Engineer: The target is Stage II sporulation protein AA (anti-sigma F factor antagonist) from Orenia.

Target sequence: MNIEIEKREDIAIINMHGELDMSTVDDLVAKTKELTTSYSNIIFNFAGIEFVDSTGIGNIIKIFKDNNSDNYLITNLSSDVEEIFYILNLKELLGEKRFTKSLEEALNLLQDKQEDN

Starting minibinder: HPSEEEKEELLREMRMIEEILQLLFKLLLKFLEEFDKGDEEGDEERKEVFFIILKYFQILSRQYLRIRKELEQ

In silico complex, binder last:
């Protein structure tokens, strides 16, 4: 899995490519931990993710629980990944408001929240 | 093109797989918590069980998705 960080003002976008599994998730966790020291607005972009195993999902849950921020969003789930998330009830667990269909929607949501603050 | 009876059997299989995936996921989350706490003694047998559960989760999730695509045609 390749991870590319895109920074747009005070929003960090984590672009993930490949499969999210036990062999790749540690890099995601480390990069996320580094970003949370400087960014409260983070988008997890799944556009390049074709498969997620249970360890990848478990560590995503841990990231959200450890950083109780409303501004961590998930976008661009494939239909296959979204189905696995549905089976595991992840949208209810993490909050359906965190999930958007596109990166543009996620960006607009975070930019609107900043203007209100 | 499956018959109505065949569709019902596939749906029953998907529900069974869904329940197994949910159970396997709960077990995997518990193992992840124990690894984070640094419980390293006796860990090789626990790592083997952990990898077996991971393997079946991958197999069953791919099977679930394959059946769903068959039902969608």
């Amino acid at each position: 899995m390749n991870i590319e960080i895109e920074k747009r003002e005070d929003i960090a976008i984590i672009n993930m490519h490949g499969e999210l599994d036990m062999s790749t998730v540690d890099d995601l966790v480390a990069k996320t931990k580094e970003l949370t020291t400087s960014y409260s607005n983070i988008i997890f972009n799944f556009a390049g993710i074709e498969f997620v195993d249970s360890t990848g999902i478990g560590n995503i849950i841990k990231i959200f629980k450890d950083n109780n921020s409303d501004n961590y969003l998930i976008t661009n789930l494939s239909s296959d990944v979204e189905e696995i998330f549905y089976i595991l009830n992840l949208k209810e667990l993490l909050g359906e408001k965190r999930f958007t269909k596109s990166l543009e929607e996620a960006l607009n949501l975070l930019q609107d929240k900043q203007e209100d603050n | 093109h499956p018959s109505e009876e065949e569709k019902e059997e596939l749906l029953r299989e998907m529900r069974m797989i869904e329940e197994i995936l949910q159970l396997l996921f709960k077990l995997l989350l518990k193992f992840l918590e124990e690894f984070d706490k640094g419980d390293e003694e006796g860990d090789e047998e626990r790592k083997e069980v952990f990898f077996i559960i991971l393997k079946y989760f991958q197999i069953l999730s791919r099977q679930y998705l394959r059946i769903r695509k068959e039902l969608e045609q």

Analyst: All structures and outcomes here are computed, not measured.

Engineer: What does L54K do in the first trial?

Analyst: Predicted affinity increases. The binder's leucine lay against target M22 and T55, whereas lysine forms a salt bridge with target D53. That charge pairing may outweigh the lost nonpolar contact. This design becomes the reference.

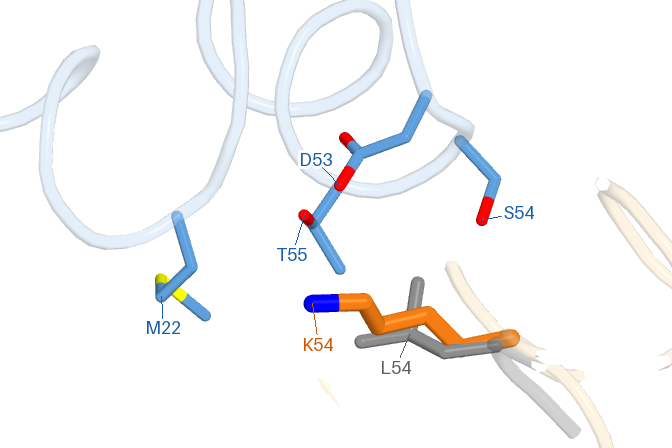
L54K near target M22, D53 and T55, with the old side chain gray, the new one orange and target residues blue. The close-ups each come from a single predicted structure, whose polar contacts are dashed; the description keeps to bonds found in a majority of the models.

Engineer: What about Y64E with L65D?

Analyst: Predicted affinity decreases sharply, and the binder cannot be placed reliably. Its Y64 hydrogen-bonded to target E83 and touched I87, while its L65 covered target D80, E83 and I84. Two new acids would probably repel that acidic patch and leave its isoleucines exposed.

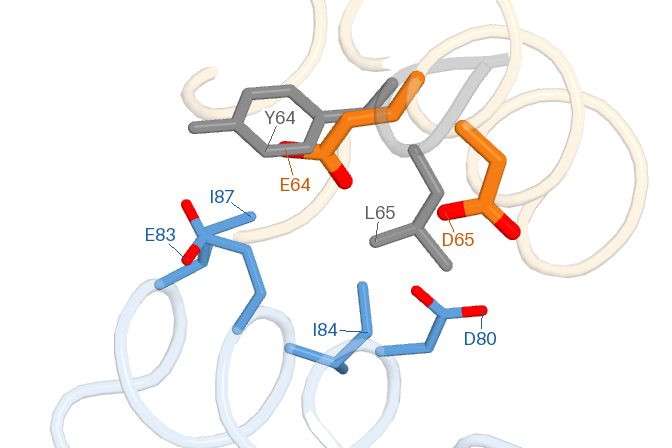
Y64E and L65D, overlaid on the earlier pose, near target D80, E83, I84 and I87.

Engineer: And D36E with K69E?

Analyst: Predicted affinity is essentially unchanged, so the reference stays. The longer E36 makes a salt bridge to target K62, which aspartate only touched, while E69 gives up the bridge to target D80. The two may cancel.

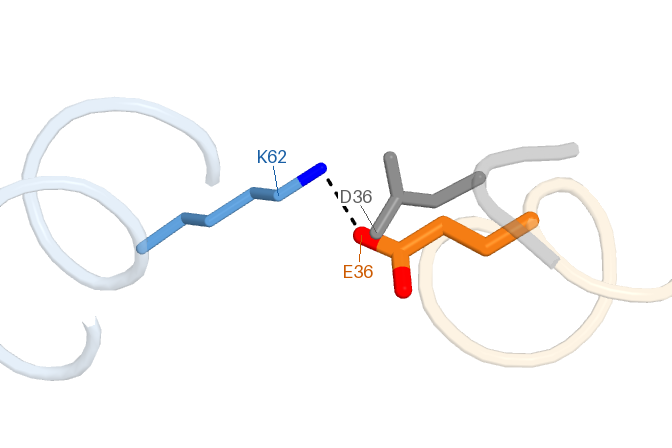
D36E beside target K62.

Engineer: How do F25V and K54Y fare?

Analyst: They decrease predicted affinity. The binder's F25 spanned target S54, I57, G58, I61 and L88, but valine reaches only L88. Tyrosine touches target M22 and hydrogen-bonds to D53, without lysine's charge. Either loss could be responsible.

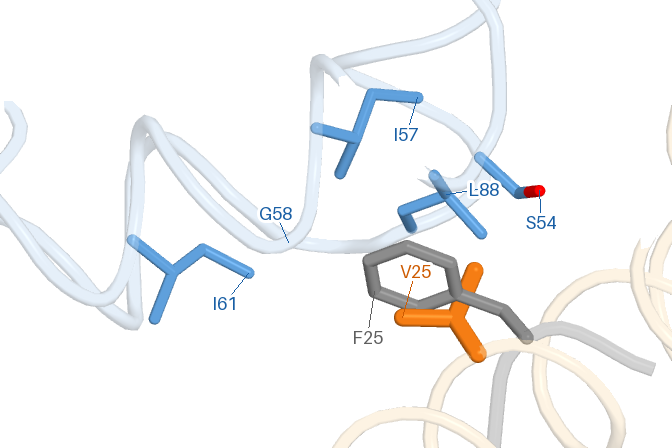
F25V among target S54, I57, G58, I61 and L88.

Engineer: Next is F50D with I53L.

Analyst: Predicted affinity increases, and both substitutions enter the reference. The contacts don't readily explain it: binder position 50 loses its hold on target M22 and T55, and position 53 has no lasting contact before or after. Binder F57 now meets target D53 and binder L65 meets target F51, so the helix may sit slightly differently.

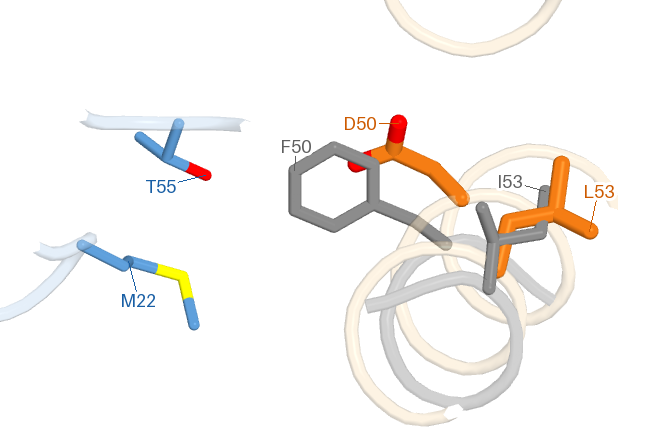
F50D and I53L with target M22 and T55.

Engineer: What comes of S61A with K69R?

Analyst: An increase in predicted affinity, making this the new reference. Alanine keeps serine's contact with target F51, and arginine keeps the salt bridge to target D80. Hydrogen bonds appear from binder Q58 to target D53 and from binder R68 to target S79. Alanine favors helices and suits an aromatic neighbor, but neither substitution can be credited alone.

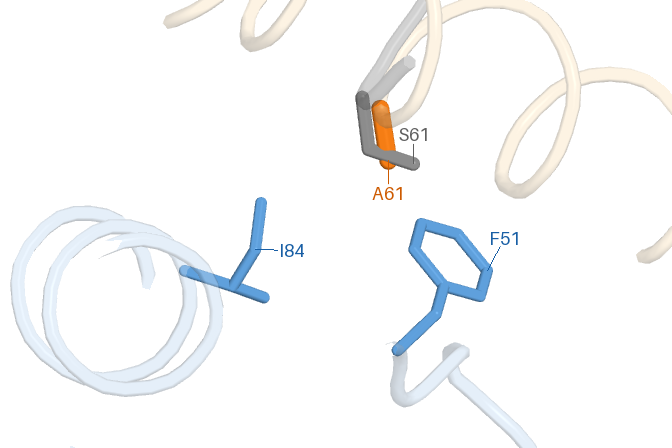
S61A near target F51 and I84.

Engineer: What happens with L28T and Q58M?

Analyst: Predicted affinity decreases. Threonine hydrogen-bonds to target S54, which leucine only grazed. Methionine still rests against target F51 but cannot replace glutamine's hydrogen bond to target D53, a loss that may outweigh the gain.

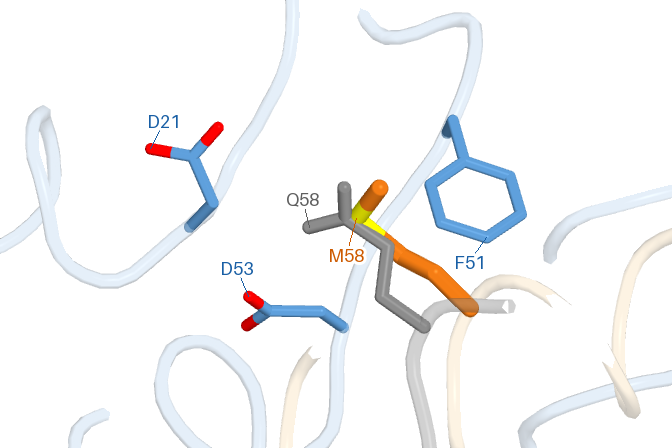
Q58M near target D21, F51 and D53.

Engineer: And R62Y by itself?

Analyst: The decrease in predicted affinity is large. The binder's arginine both lay along target F51 and formed a salt bridge with E19, and tyrosine does only the first. Binder F57 and Q58 also lose target D53, suggesting that the arginine helps position this stretch of helix.

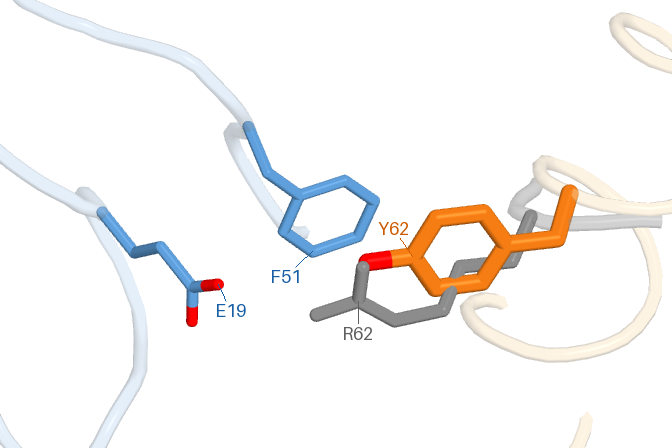
R62Y beside target E19 and F51.

Engineer: What does K54R with F57Y give?

Analyst: Predicted affinity decreases steeply. In the current reference, binder K54 no longer bridges to target D53 and only brushes the surface, while arginine hydrogen-bonds to target T55. Y57 keeps phenylalanine's contacts with target D53, S54 and L88. However, binder L21 loses target I87, and binder F25 loses target S54. The added hydroxyl may crowd the site, though the arginine could also contribute.

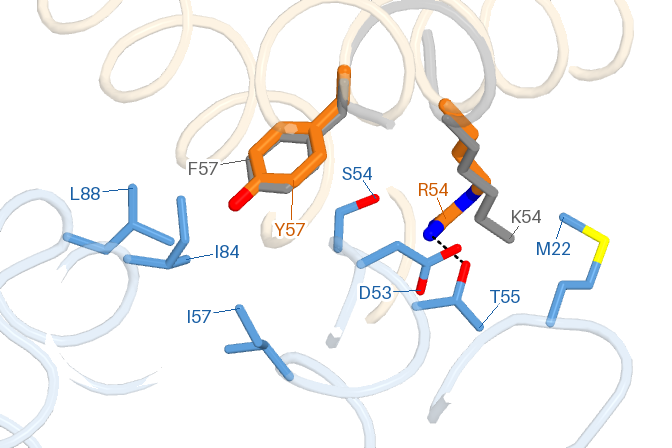
K54R and F57Y near target D53, S54, T55 and L88.

Engineer: How about R62L?

Analyst: Predicted affinity decreases, though less than with tyrosine. Leucine also keeps target F51 while losing the E19 salt bridge, and the same neighboring contacts with target D53 go. Both results suggest that this position needs charge as well as nonpolar surface.

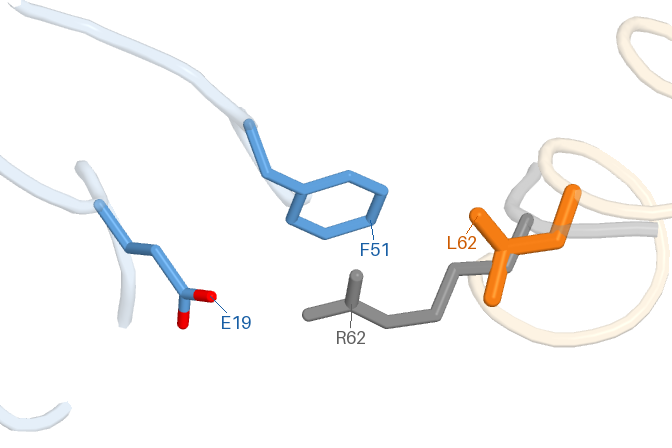
R62L beside target E19 and F51.

Engineer: Then Q58F with Y64I?

Analyst: A large decrease in predicted affinity follows. They keep nonpolar contact with target F51 and I87, respectively, but lose the hydrogen bonds to target D53 and E83. Binder R68 also lets go of target S79 and D80. Those polar links probably matter.

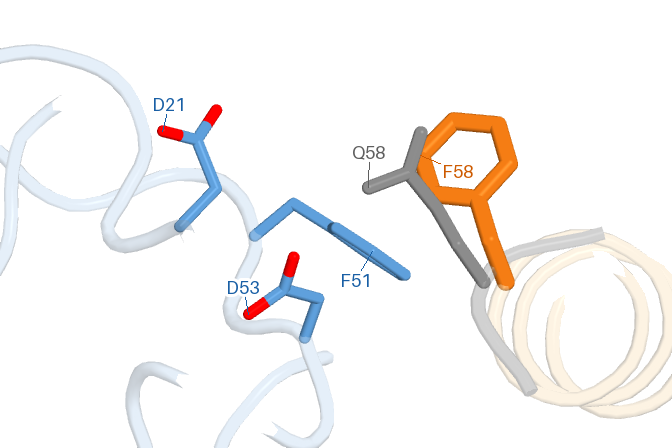
Q58F near target D21, F51 and D53.

Engineer: What do L21Y and F25D do?

Analyst: They decrease predicted affinity greatly, leaving the binding mode uncertain. The binder's L21 touched target I87, and its F25 covered target S54, I57, I61 and L88. Burying aspartate in that hydrophobic patch would be costly, and tyrosine may be too bulky.

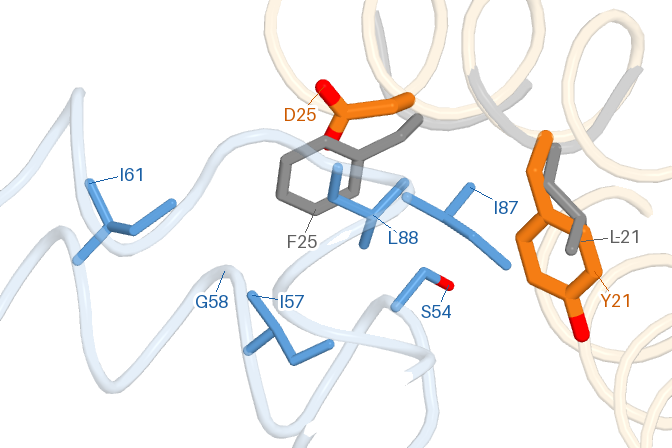
L21Y and F25D, overlaid on the earlier pose, near target I57, I61, I87 and L88.

Engineer: And F25M alone?

Analyst: Predicted affinity holds about level, and the reference keeps phenylalanine. Methionine retains target S54, I57 and L88 while missing I61. A sizeable hydrophobic side chain seems sufficient, even without a ring.

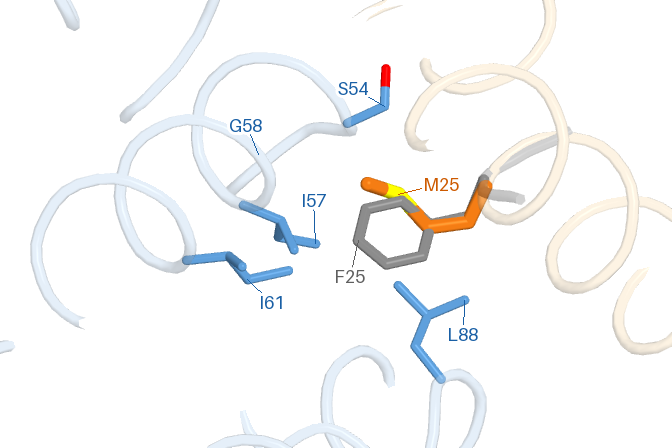
F25M among target S54, I57, I61 and L88.

Engineer: What about F57Y with R68A?

Analyst: Predicted affinity decreases markedly. Alanine removes the binder's hydrogen bond to target S79 and its salt bridges to D80 and E83. Tyrosine keeps target D53 and S54 but loses L88. Both trials containing F57Y fare poorly, although neither isolates it.

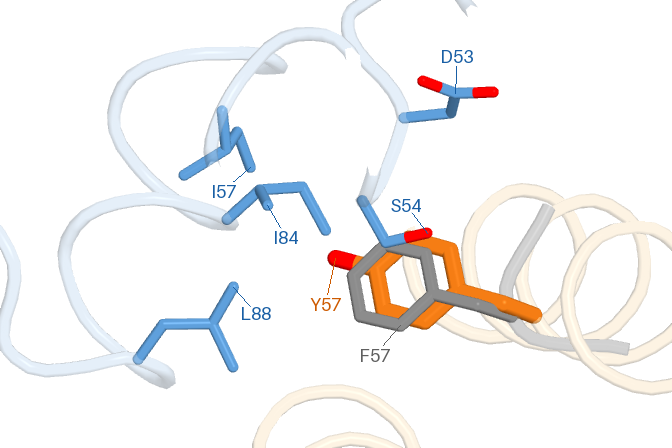
F57Y near target D53, S54 and L88.

Engineer: How does Q22D with D36Y turn out?

Analyst: There is a large decrease in predicted affinity, and no dependable placement for the binder. Its Q22 hydrogen-bonded to the backbone of target I87, and its D36 paired with target K62. Aspartate is shorter than glutamine and lacks its hydrogen-bond donor, while tyrosine is uncharged, so both links may fail.

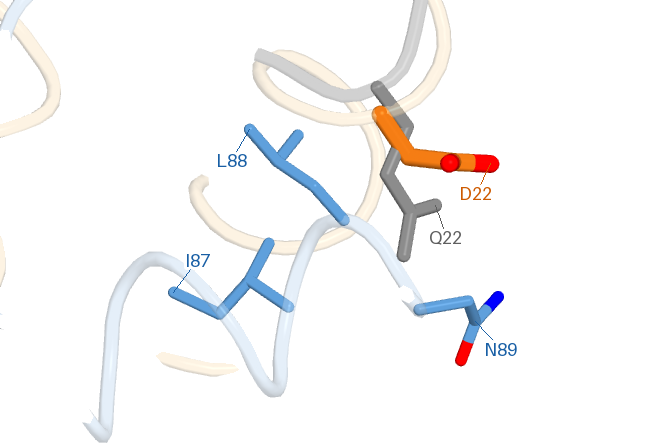
Q22D near target I87, L88 and N89.

Engineer: And E18I with L32H?

Analyst: Predicted affinity hardly moves, and neither is kept. Isoleucine touches target I87 as glutamate did, while histidine loses leucine's contact with target G58. These positions look tolerant, unless the effects offset each other.

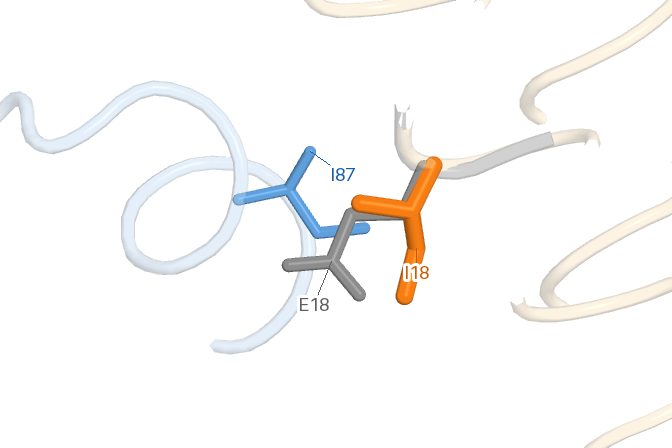
E18I beside target I87.

Engineer: What does F57A do?

Analyst: It decreases predicted affinity substantially. The binder's ring lay across target D53, S54 and L88, whereas alanine only skims S54. Binder Q58 also loses its hydrogen bond to target D53. The ring probably fills space that alanine leaves empty.

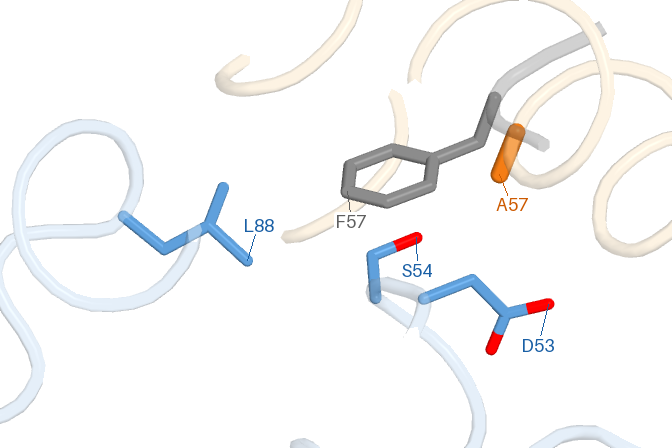
F57A near target D53, S54 and L88.

Engineer: Which design is best overall?

Analyst: The one carrying F50D, I53L, L54K, S61A and K69R. Its predicted affinity is far above that of the start, and its interface is modelled confidently.

Final sequence: HPSEEEKEELLREMRMIEEILQLLFKLLLKFLEEFDKGDEEGDEERKEVDFILKKYFQILARQYLRIRRELEQ

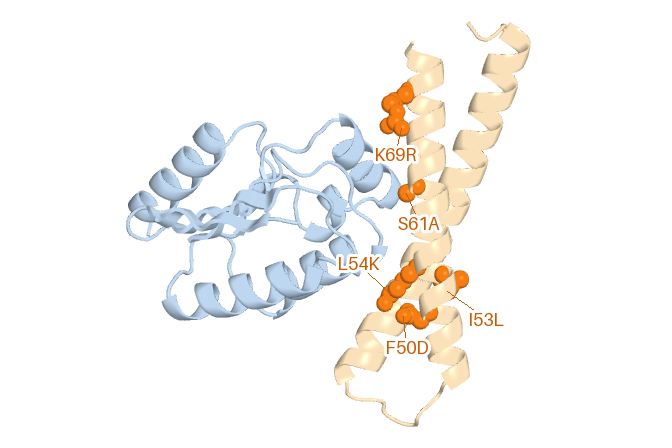
The final complex, with the target pale blue, the binder pale orange and side chains that differ from the start as orange spheres.

Engineer: What does this target want from a binder?

Analyst: The predictions favor a hydrophobic center ringed by matched polar contacts. The center needs phenylalanine at binder position 57, over target S54 and L88, and phenylalanine or methionine at 25, against target I57 and L88. Binder L21 and L65 extend that cover to target I87 and I84.

Around it, they favor positive charge facing the target's acids, most clearly binder R62 at target E19 and probably binder R68 at target D80 and E83. Lysine at binder 54 helps, although its salt bridge does not persist. Binder Q22, Q58 and Y64 appear worth keeping for their hydrogen bonds to the target's I87 backbone, D53 and E83, though each was changed only in a pair.

The predictions argue against shrinking the central side chains, placing acids at binder 25 or at 64 and 65, and trading the salt bridge at 62 for nonpolar contact alone.